A phenylalanine on a β-strand marks one end of the binding site on the target, a VOC domain-containing protein from Ktedonobacterales. From there the site extends to a patch of methionine, leucine and isoleucine side chains, bordered by more polar loops. The structures here are computed, and the effects on binding, however believable, are predicted rather than measured.

Target sequence: MKGPIQNHLMSVFIHVTDIQRSSQWYNELLSVAPGGPLTHEGTIYDVPMGREHSPFLTLDANITLNQPDGRHPQLMFETTDIQAAHDFLMARNIERIGAIEDIGSMYILAFKDPDGNVLLVGQKKDERE

Starting design, a 65-residue minibinder: SSERGRELLEGLQEYLYEMLEALEEIIEELEEEGDDEEEREYYEEHYENYLEMYEETREILEAMN

The predicted pose of the binder on its target:
Amino acid sequence: MKGPIQNHLMSVFIHVTDIQRSSQWYNELLSVAPGGPLTHEGTIYDVPMGREHSPFLTLDANITLNQPDGRHPQLMFETTDIQAAHDFLMARNIERIGAIEDIGSMYILAFKDPDGNVLLVGQKKDERE
Amino acid sequence: SSERGRELLEGLQEYLYEMLEALEEIIEELEEEGDDEEEREYYEEHYENYLEMYEETREILEAMN
């Protein structure tokens, strides 16, 4: 069954401390099949993403980019049902930060990956009306 | 609340901007070294993706005003 968090994202880096753990975690989060090869001698994993023009979420165990300390959210995934996304995260004991926030044009929810990276998931509101 | 949601998005925007700056720096260093074009193109591709995400986040924040 397809998970409520869609793997529709532009390619971004996430620094992780354990590439095997994090690759599994993100594959489960986004409901994609495990498996794409690790690259750069096992320190980089490109998570399969579903959009044709946005190829990868890149996990990097080796990164020395001058990254911020991770207090801020680093990326936002898409969902069509924010409550289902919330329930999905809860069922997997994924740490959520605060509640679902209504920002007018979207609902958003913050959560953490295994390394404490802050992530968002967002639901755009229906624009037809 | 919309205030907490705005803070989350402003934080995301700030992170994306800092990543753009970090990627520019790496790309510039690789250009100066001139010897690893494949790695430079890898970071340039990511720079373009971060830029698109930054612009989308900015548009969301503007719509909140």

On the binder's first helix, Leu8, Leu9 and Leu12 cover the patch around target Leu75, Ile108 and Leu120. On its second, Tyr42, Tyr43, His46 and Tyr50 surround the target's phenylalanine, Phe13. Mutations always refer to the binder. Each variant is made from and compared with the baseline, the best design so far.

N49L+E56D changes two polar residues of the second helix: Asn49, which rests on target Ser11, and Glu56, which rests on target Met10. The variant ranks far lower and is dropped. It yields no reliable pose, so new contacts cannot be read. Leucine may fit poorly beside Ser11, but the shortened acid could also be responsible.

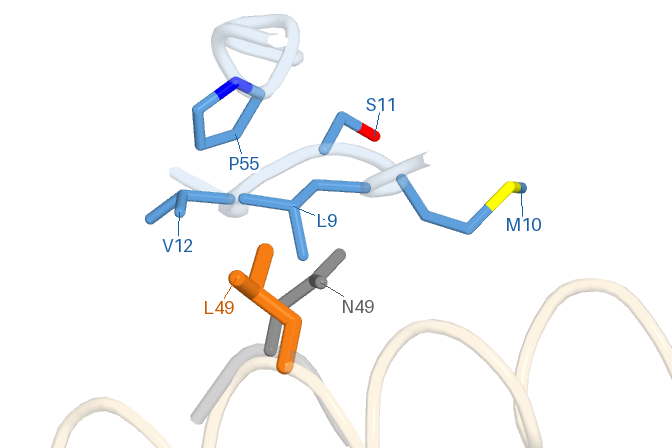
N49L beside target Met10, Ser11 and Val12, with the old side chain gray, the new one orange and target residues blue. Here and below, any dashes link polar atoms that lie close in one sampled model; some don't hold up in repeat predictions, and the text doesn't count them.

In E18Q+A22I+H46K+N49G, the original Glu18 lies against target Pro68 and Ala22 grazes target Asn66. Binder His46 hydrogen-bonds to target Ser11 and Thr58 and touches Phe13, while binder Asn49 meets the same serine. This combination is predicted to bind better and becomes the baseline. Gln18 keeps its contact, and Ile22 reaches target Leu65. Lys46 lies along target Ser11, Val12 and Phe13, retaining the bond to Thr58, while Gly49 only skims the surface. Added nonpolar contact and less bulk beside Ser11 may both help, though neither is isolated.

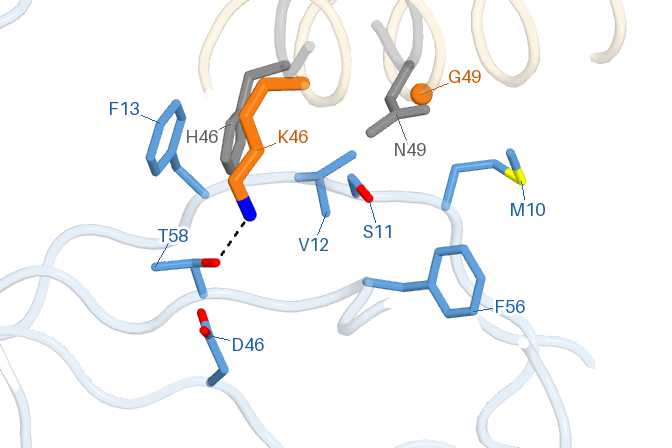
H46K and N49G with target Ser11, Val12, Phe13 and Thr58.

L12M+I60L exchanges Leu12, which sits on target Pro73, Gln74 and Leu75, and Ile60, which sits on target Met106. The pair scores above the baseline and is carried forward. Met12 keeps the leucine's partners and adds target Met76 and Leu120, while Leu60 stays on Met106. Elsewhere, binder Lys46 gains a hydrogen bond to target Ser11. Methionine's longer, flexible chain probably fills the hydrophobic patch more fully, although Leu60 may contribute.

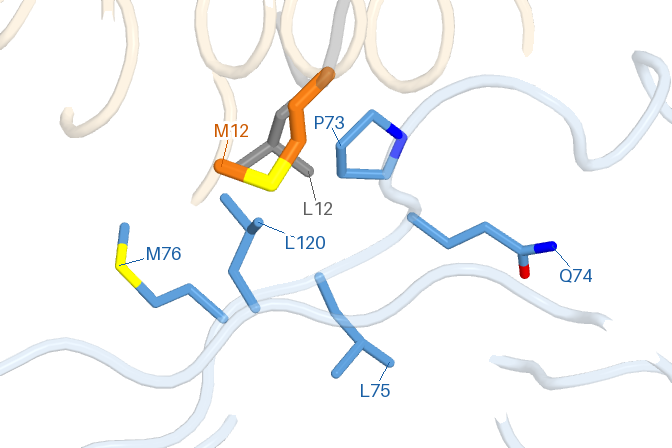
L12M among target Pro73, Gln74, Leu75, Met76 and Leu120.

E56W+R58K alters Glu56 and Arg58, neither of which has a lasting target contact in this baseline. The variant ranks about level and is not kept. Trp56 settles against target Met76 and Met106, and Lys58 remains free, but binder Met19 loses target Gln67 and binder Lys46 loses its bond to target Ser11. The gains and losses may cancel.

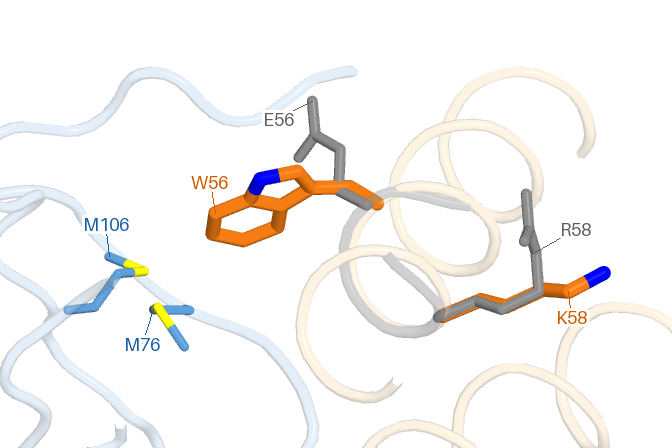
E56W and R58K with target Met76 and Met106.

L9V+Q18W+Y42W+L60F replaces Leu9, Gln18, Tyr42 and Leu60, which touch target Ile108, Pro68, Phe13 and Met106 respectively. Predicted binding is far worse. The binder cannot be placed with confidence, leaving the cause open. Several larger aromatic groups might crowd the interface just as valine shortens the reach toward Ile108.

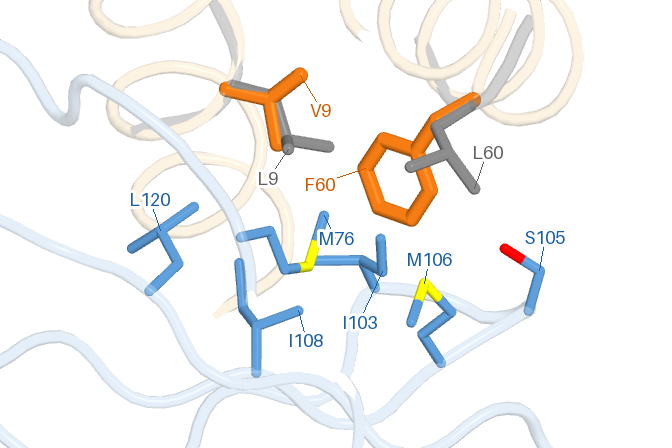
L60F and L9V, laid onto the baseline pose, near target Ile103, Met106 and Ile108.

M19R+I22V+Y42H+E45I involves both helices. Binder Met19 and Ile22 now lean on target Gln67 and Pro68, Tyr42 meets target Phe13, and Glu45 brushes target Ser11. By the score, the result is far inferior. Arg19 and Ile45 make only glancing contacts, and Val22 and His42 hold none steadily. Lost packing against the loop and the phenylalanine is the likely cost.

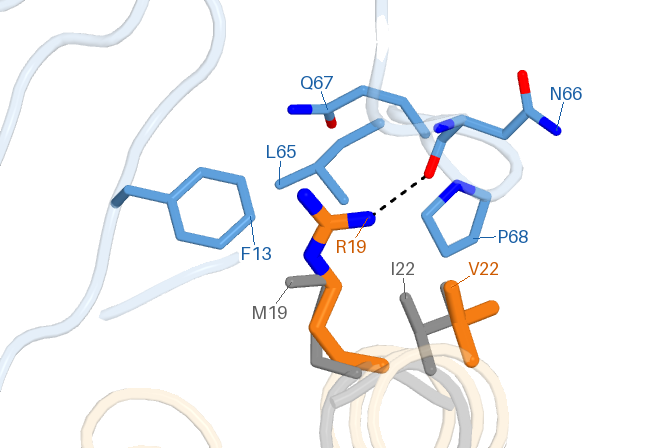
M19R and I22V beside target Leu65, Asn66, Gln67 and Pro68.

E14A+Y42W+E45D+Y50S changes Glu14 and Glu45, which graze target His72 and Ser11 respectively, and two tyrosines on target Phe13. Of these, Tyr50 also touches target Val12 and hydrogen-bonds to the Phe13 backbone. The variant underperforms heavily in silico. Trp42 spans target Phe13, His40 and Ile44, Ala14 and Asp45 offer little contact, and Ser50 bonds to the backbone of target Ser11. Although binder Met19 and Leu23 move onto the phenylalanine, the new contacts apparently cannot replace the ring and hydroxyl of Tyr50.

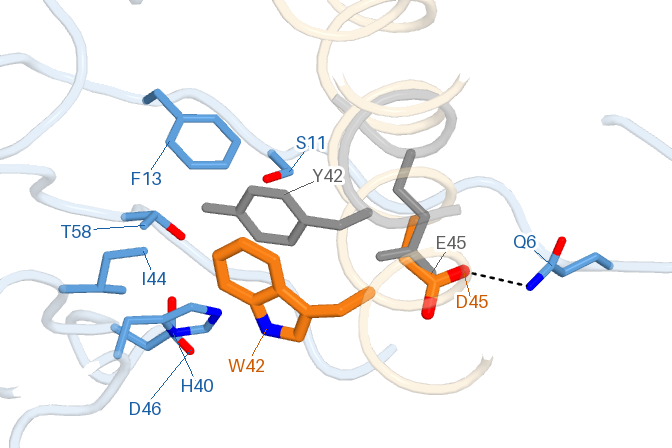
Y42W and E45D with target Ser11, Phe13, His40 and Ile44.

In G11D+L23Y+L60F+M64K, Gly11 starts out just touching target His72 and Pro73, and Leu23 just touching target Phe13. Binder Leu60 and Met64 rest on target Met106 and Ile103 respectively. This set scores far below the baseline. Asp11 meets target Pro73, Tyr23 stays peripheral, and Phe60 reaches target Met76, Met106 and Lys124. However, Lys64 finds no steady partner, binder Leu8 leaves Pro73, and binder Met19 and Ile22 leave target Gln67. Placing charges beside nonpolar target residues may outweigh the added packing.

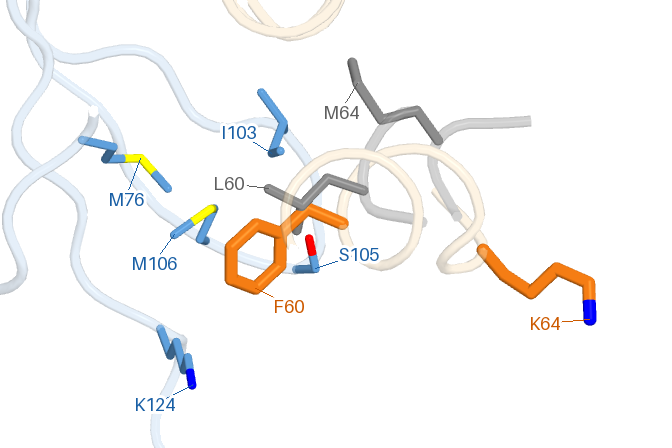
L60F and M64K near target Met76, Ile103, Met106 and Lys124.

S1R+M12Y+M19Y+Y50D replaces Ser1, which has a backbone hydrogen bond to target Glu101, along with Met12 in the hydrophobic patch, Met19 on target Gln67 and Pro68, and Tyr50 on target Val12 and Phe13. It ranks far lower, and no dependable complex emerges. Tyrosine may be too broad for the space Met12 fills, and aspartate cannot supply the packing of an aromatic ring.

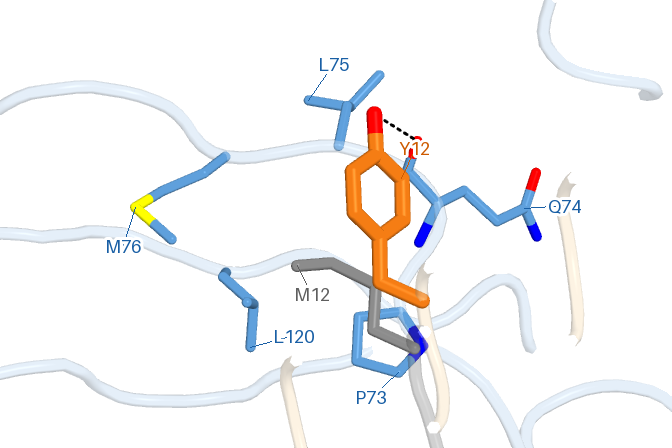
M12Y with target Pro73, Gln74, Leu75, Met76 and Leu120.

L9Q+M12Q puts glutamine in place of Leu9, on target Ile108, and Met12, on target Pro73 through Met76 and Leu120. The variant is predicted to bind far worse. It adopts a different pose, in which Gln9 has no stable contact and Gln12 hydrogen-bonds to the backbone of target Gly35. Glutamine is close to methionine in length, but its amide is costly to bury, which plausibly disfavors the original arrangement.

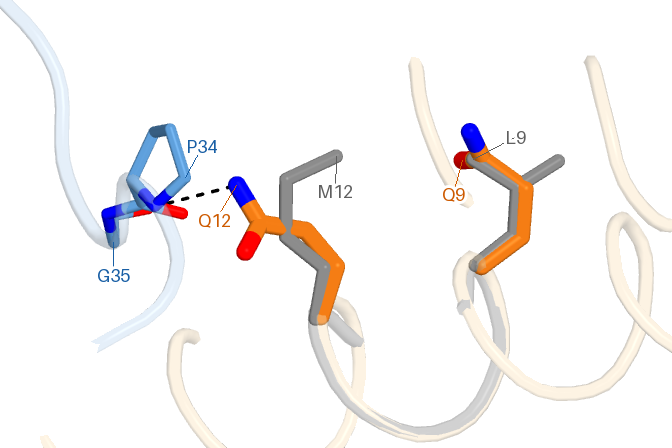
M12Q and L9Q with target Pro34 and Gly35, the baseline binder laid onto the variant's pose.

S1E+M12A+G49A+Y50E again changes Ser1 by target Glu101, Met12 in the patch and Tyr50 on target Val12 and Phe13, together with Gly49, which skims target Met10 through Val12. In silico it underperforms by a wide margin, with no trustworthy pose. Stripping large nonpolar surfaces from both helices is a likely cause, and the effects at positions 1 and 49 cannot be separated from it.

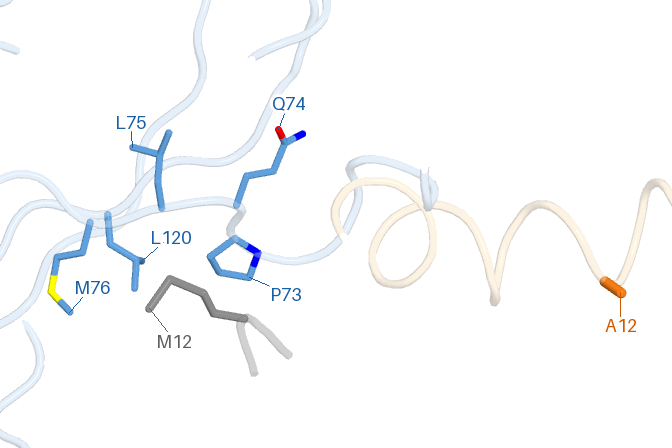
M12A, laid onto the baseline pose, among target Pro73, Leu75, Met76 and Leu120.

Y42W+Y43F swaps two neighboring tyrosines, both against target Phe13, for other aromatics. The ranking is essentially unchanged, so the baseline stays. Trp42 shifts to target Ile44, Phe43 has no consistent contact, and binder Ile22 loses target Gln67. Neither tyrosine seems indispensable, and Y42W alone is unlikely to explain the earlier drops in variants that contain it.

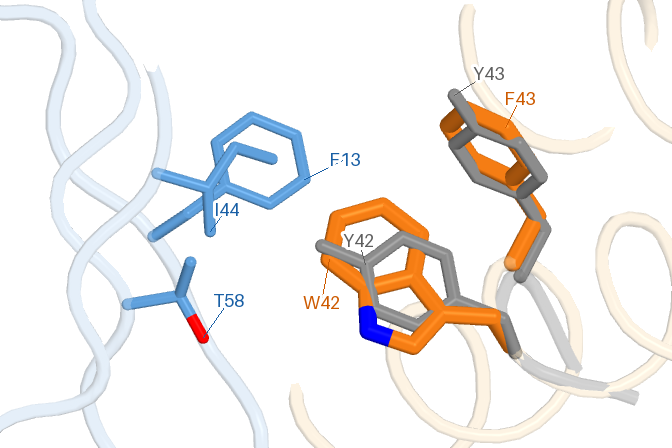
Y42W and Y43F beside target Phe13, Ile44 and Thr58.

M12L+E25G+E39L+Y42M returns Met12 in the patch to leucine, replaces Tyr42 on target Phe13, and changes two glutamates with no regular target partner. The variant is inferior by the score. Leu12 covers target Pro73 through Met76 but misses Leu120, Met42 keeps the phenylalanine contact, and Gly25 and Leu39 stay uninvolved. Binder Tyr50 stops packing against Phe13, and binder Met19 and Ile22 lose target Gln67. This fits a benefit from methionine's reach, though glycine could also loosen the first helix.

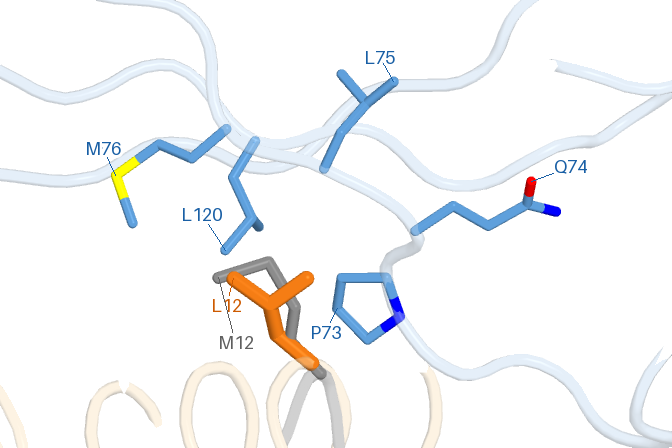
M12L with target Pro73, Gln74, Leu75, Met76 and Leu120.

L9Q+L23A+Y42W+K46I alters Leu9 on target Ile108, plus Leu23 and Tyr42, which respectively graze and rest on target Phe13. It also removes Lys46, which touches that ring and hydrogen-bonds to target Ser11, Thr58 and the Phe56 backbone. The design scores far below the baseline, and its placement is uncertain. Isoleucine's side chain cannot form the lysine's hydrogen bonds, and glutamine is a poor partner for Ile108, so either could account for the drop.

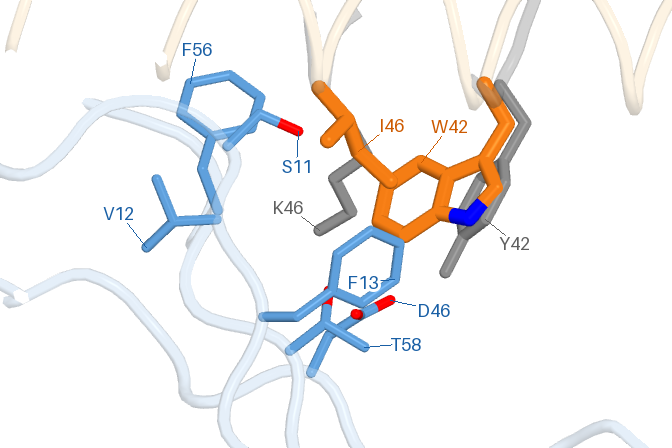
K46I and Y42W, laid onto the baseline pose, near target Ser11, Phe13, Phe56 and Thr58.

L8W+M53F enlarges Leu8, which nestles against target Pro73, Ile108 and Ala110, and Met53, which bridges target Val12 and Leu75. Binding is predicted to be far worse, and no convincing pose is found. Both positions remain hydrophobic, which suggests a problem of shape: rigid rings may not fit where the aliphatic chains do.

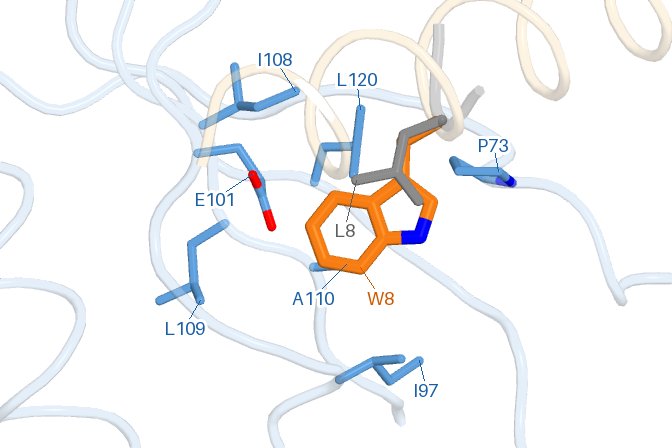
L8W, laid onto the baseline pose, among target Pro73, Ile108, Ala110 and Leu120.

L9W+E14D+M19Q+L60R changes Leu9 on target Ile108, Glu14 at the edge of target His72, Met19 on target Gln67 and Pro68, and Leu60 on target Met106. This variant ranks far lower. Without a credible pose, contacts cannot explain the result, but a charge beside Met106 and a bulky ring beside Ile108 are reasonable suspects.

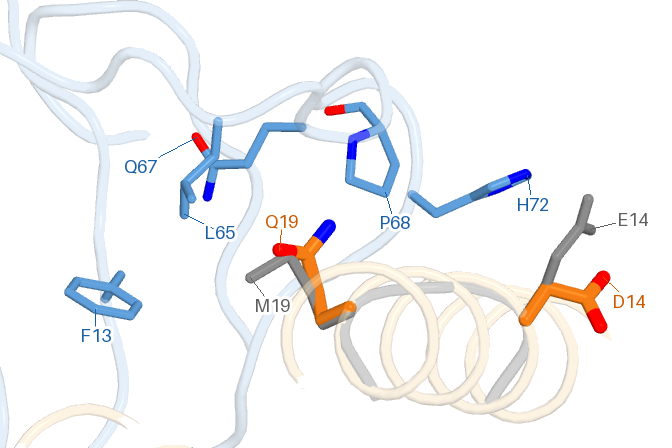
M19Q and E14D, laid onto the baseline pose, near target Gln67, Pro68 and His72.

The best design overall carries L12M+E18Q+A22I+H46K+N49G+I60L. It ranks far higher than the starting design, and its interface is predicted with confidence.

Final sequence: SSERGRELLEGMQEYLYQMLEILEEIIEELEEEGDDEEEREYYEEKYEGYLEMYEETRELLEAMN

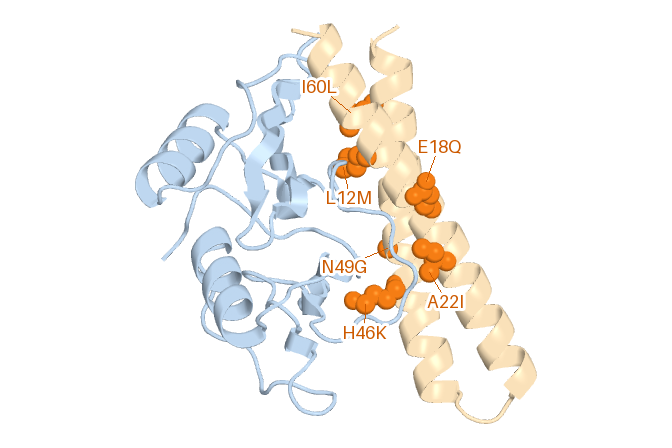
The final complex, with the target pale blue, the binder pale orange and side chains that differ from the start as orange spheres.

The predictions favor a binder that covers this target's hydrophobic patch with medium-sized, nonaromatic side chains: leucines at 8 and 9 against target Ile108, and methionine at 12 reaching target Met76 and Leu120. Binder Met53, Leu60 and Met64 continue that surface, while Met19 and Ile22 lean on the target loop at Gln67 and Pro68. Around target Phe13, the preferred design has a tyrosine at 50 that both packs and bonds to the backbone, a lysine at 46 bonding to target Ser11, Thr58 and Phe56, and glycine at 49. Positions 42 and 43 accept other aromatics. Binder Arg4 forms a salt bridge with target Glu101 and binder Tyr15 a hydrogen bond with target Gln74, though neither is tested by mutation.

The predictions disfavor variants that put polar groups or large rings at 8, 9, 12, 19, 53, 60 or 64, or that remove Tyr50 or the hydrogen bonding at 46. Because these mutations come in combinations, the overall pattern is firmer than the verdict on any one of them.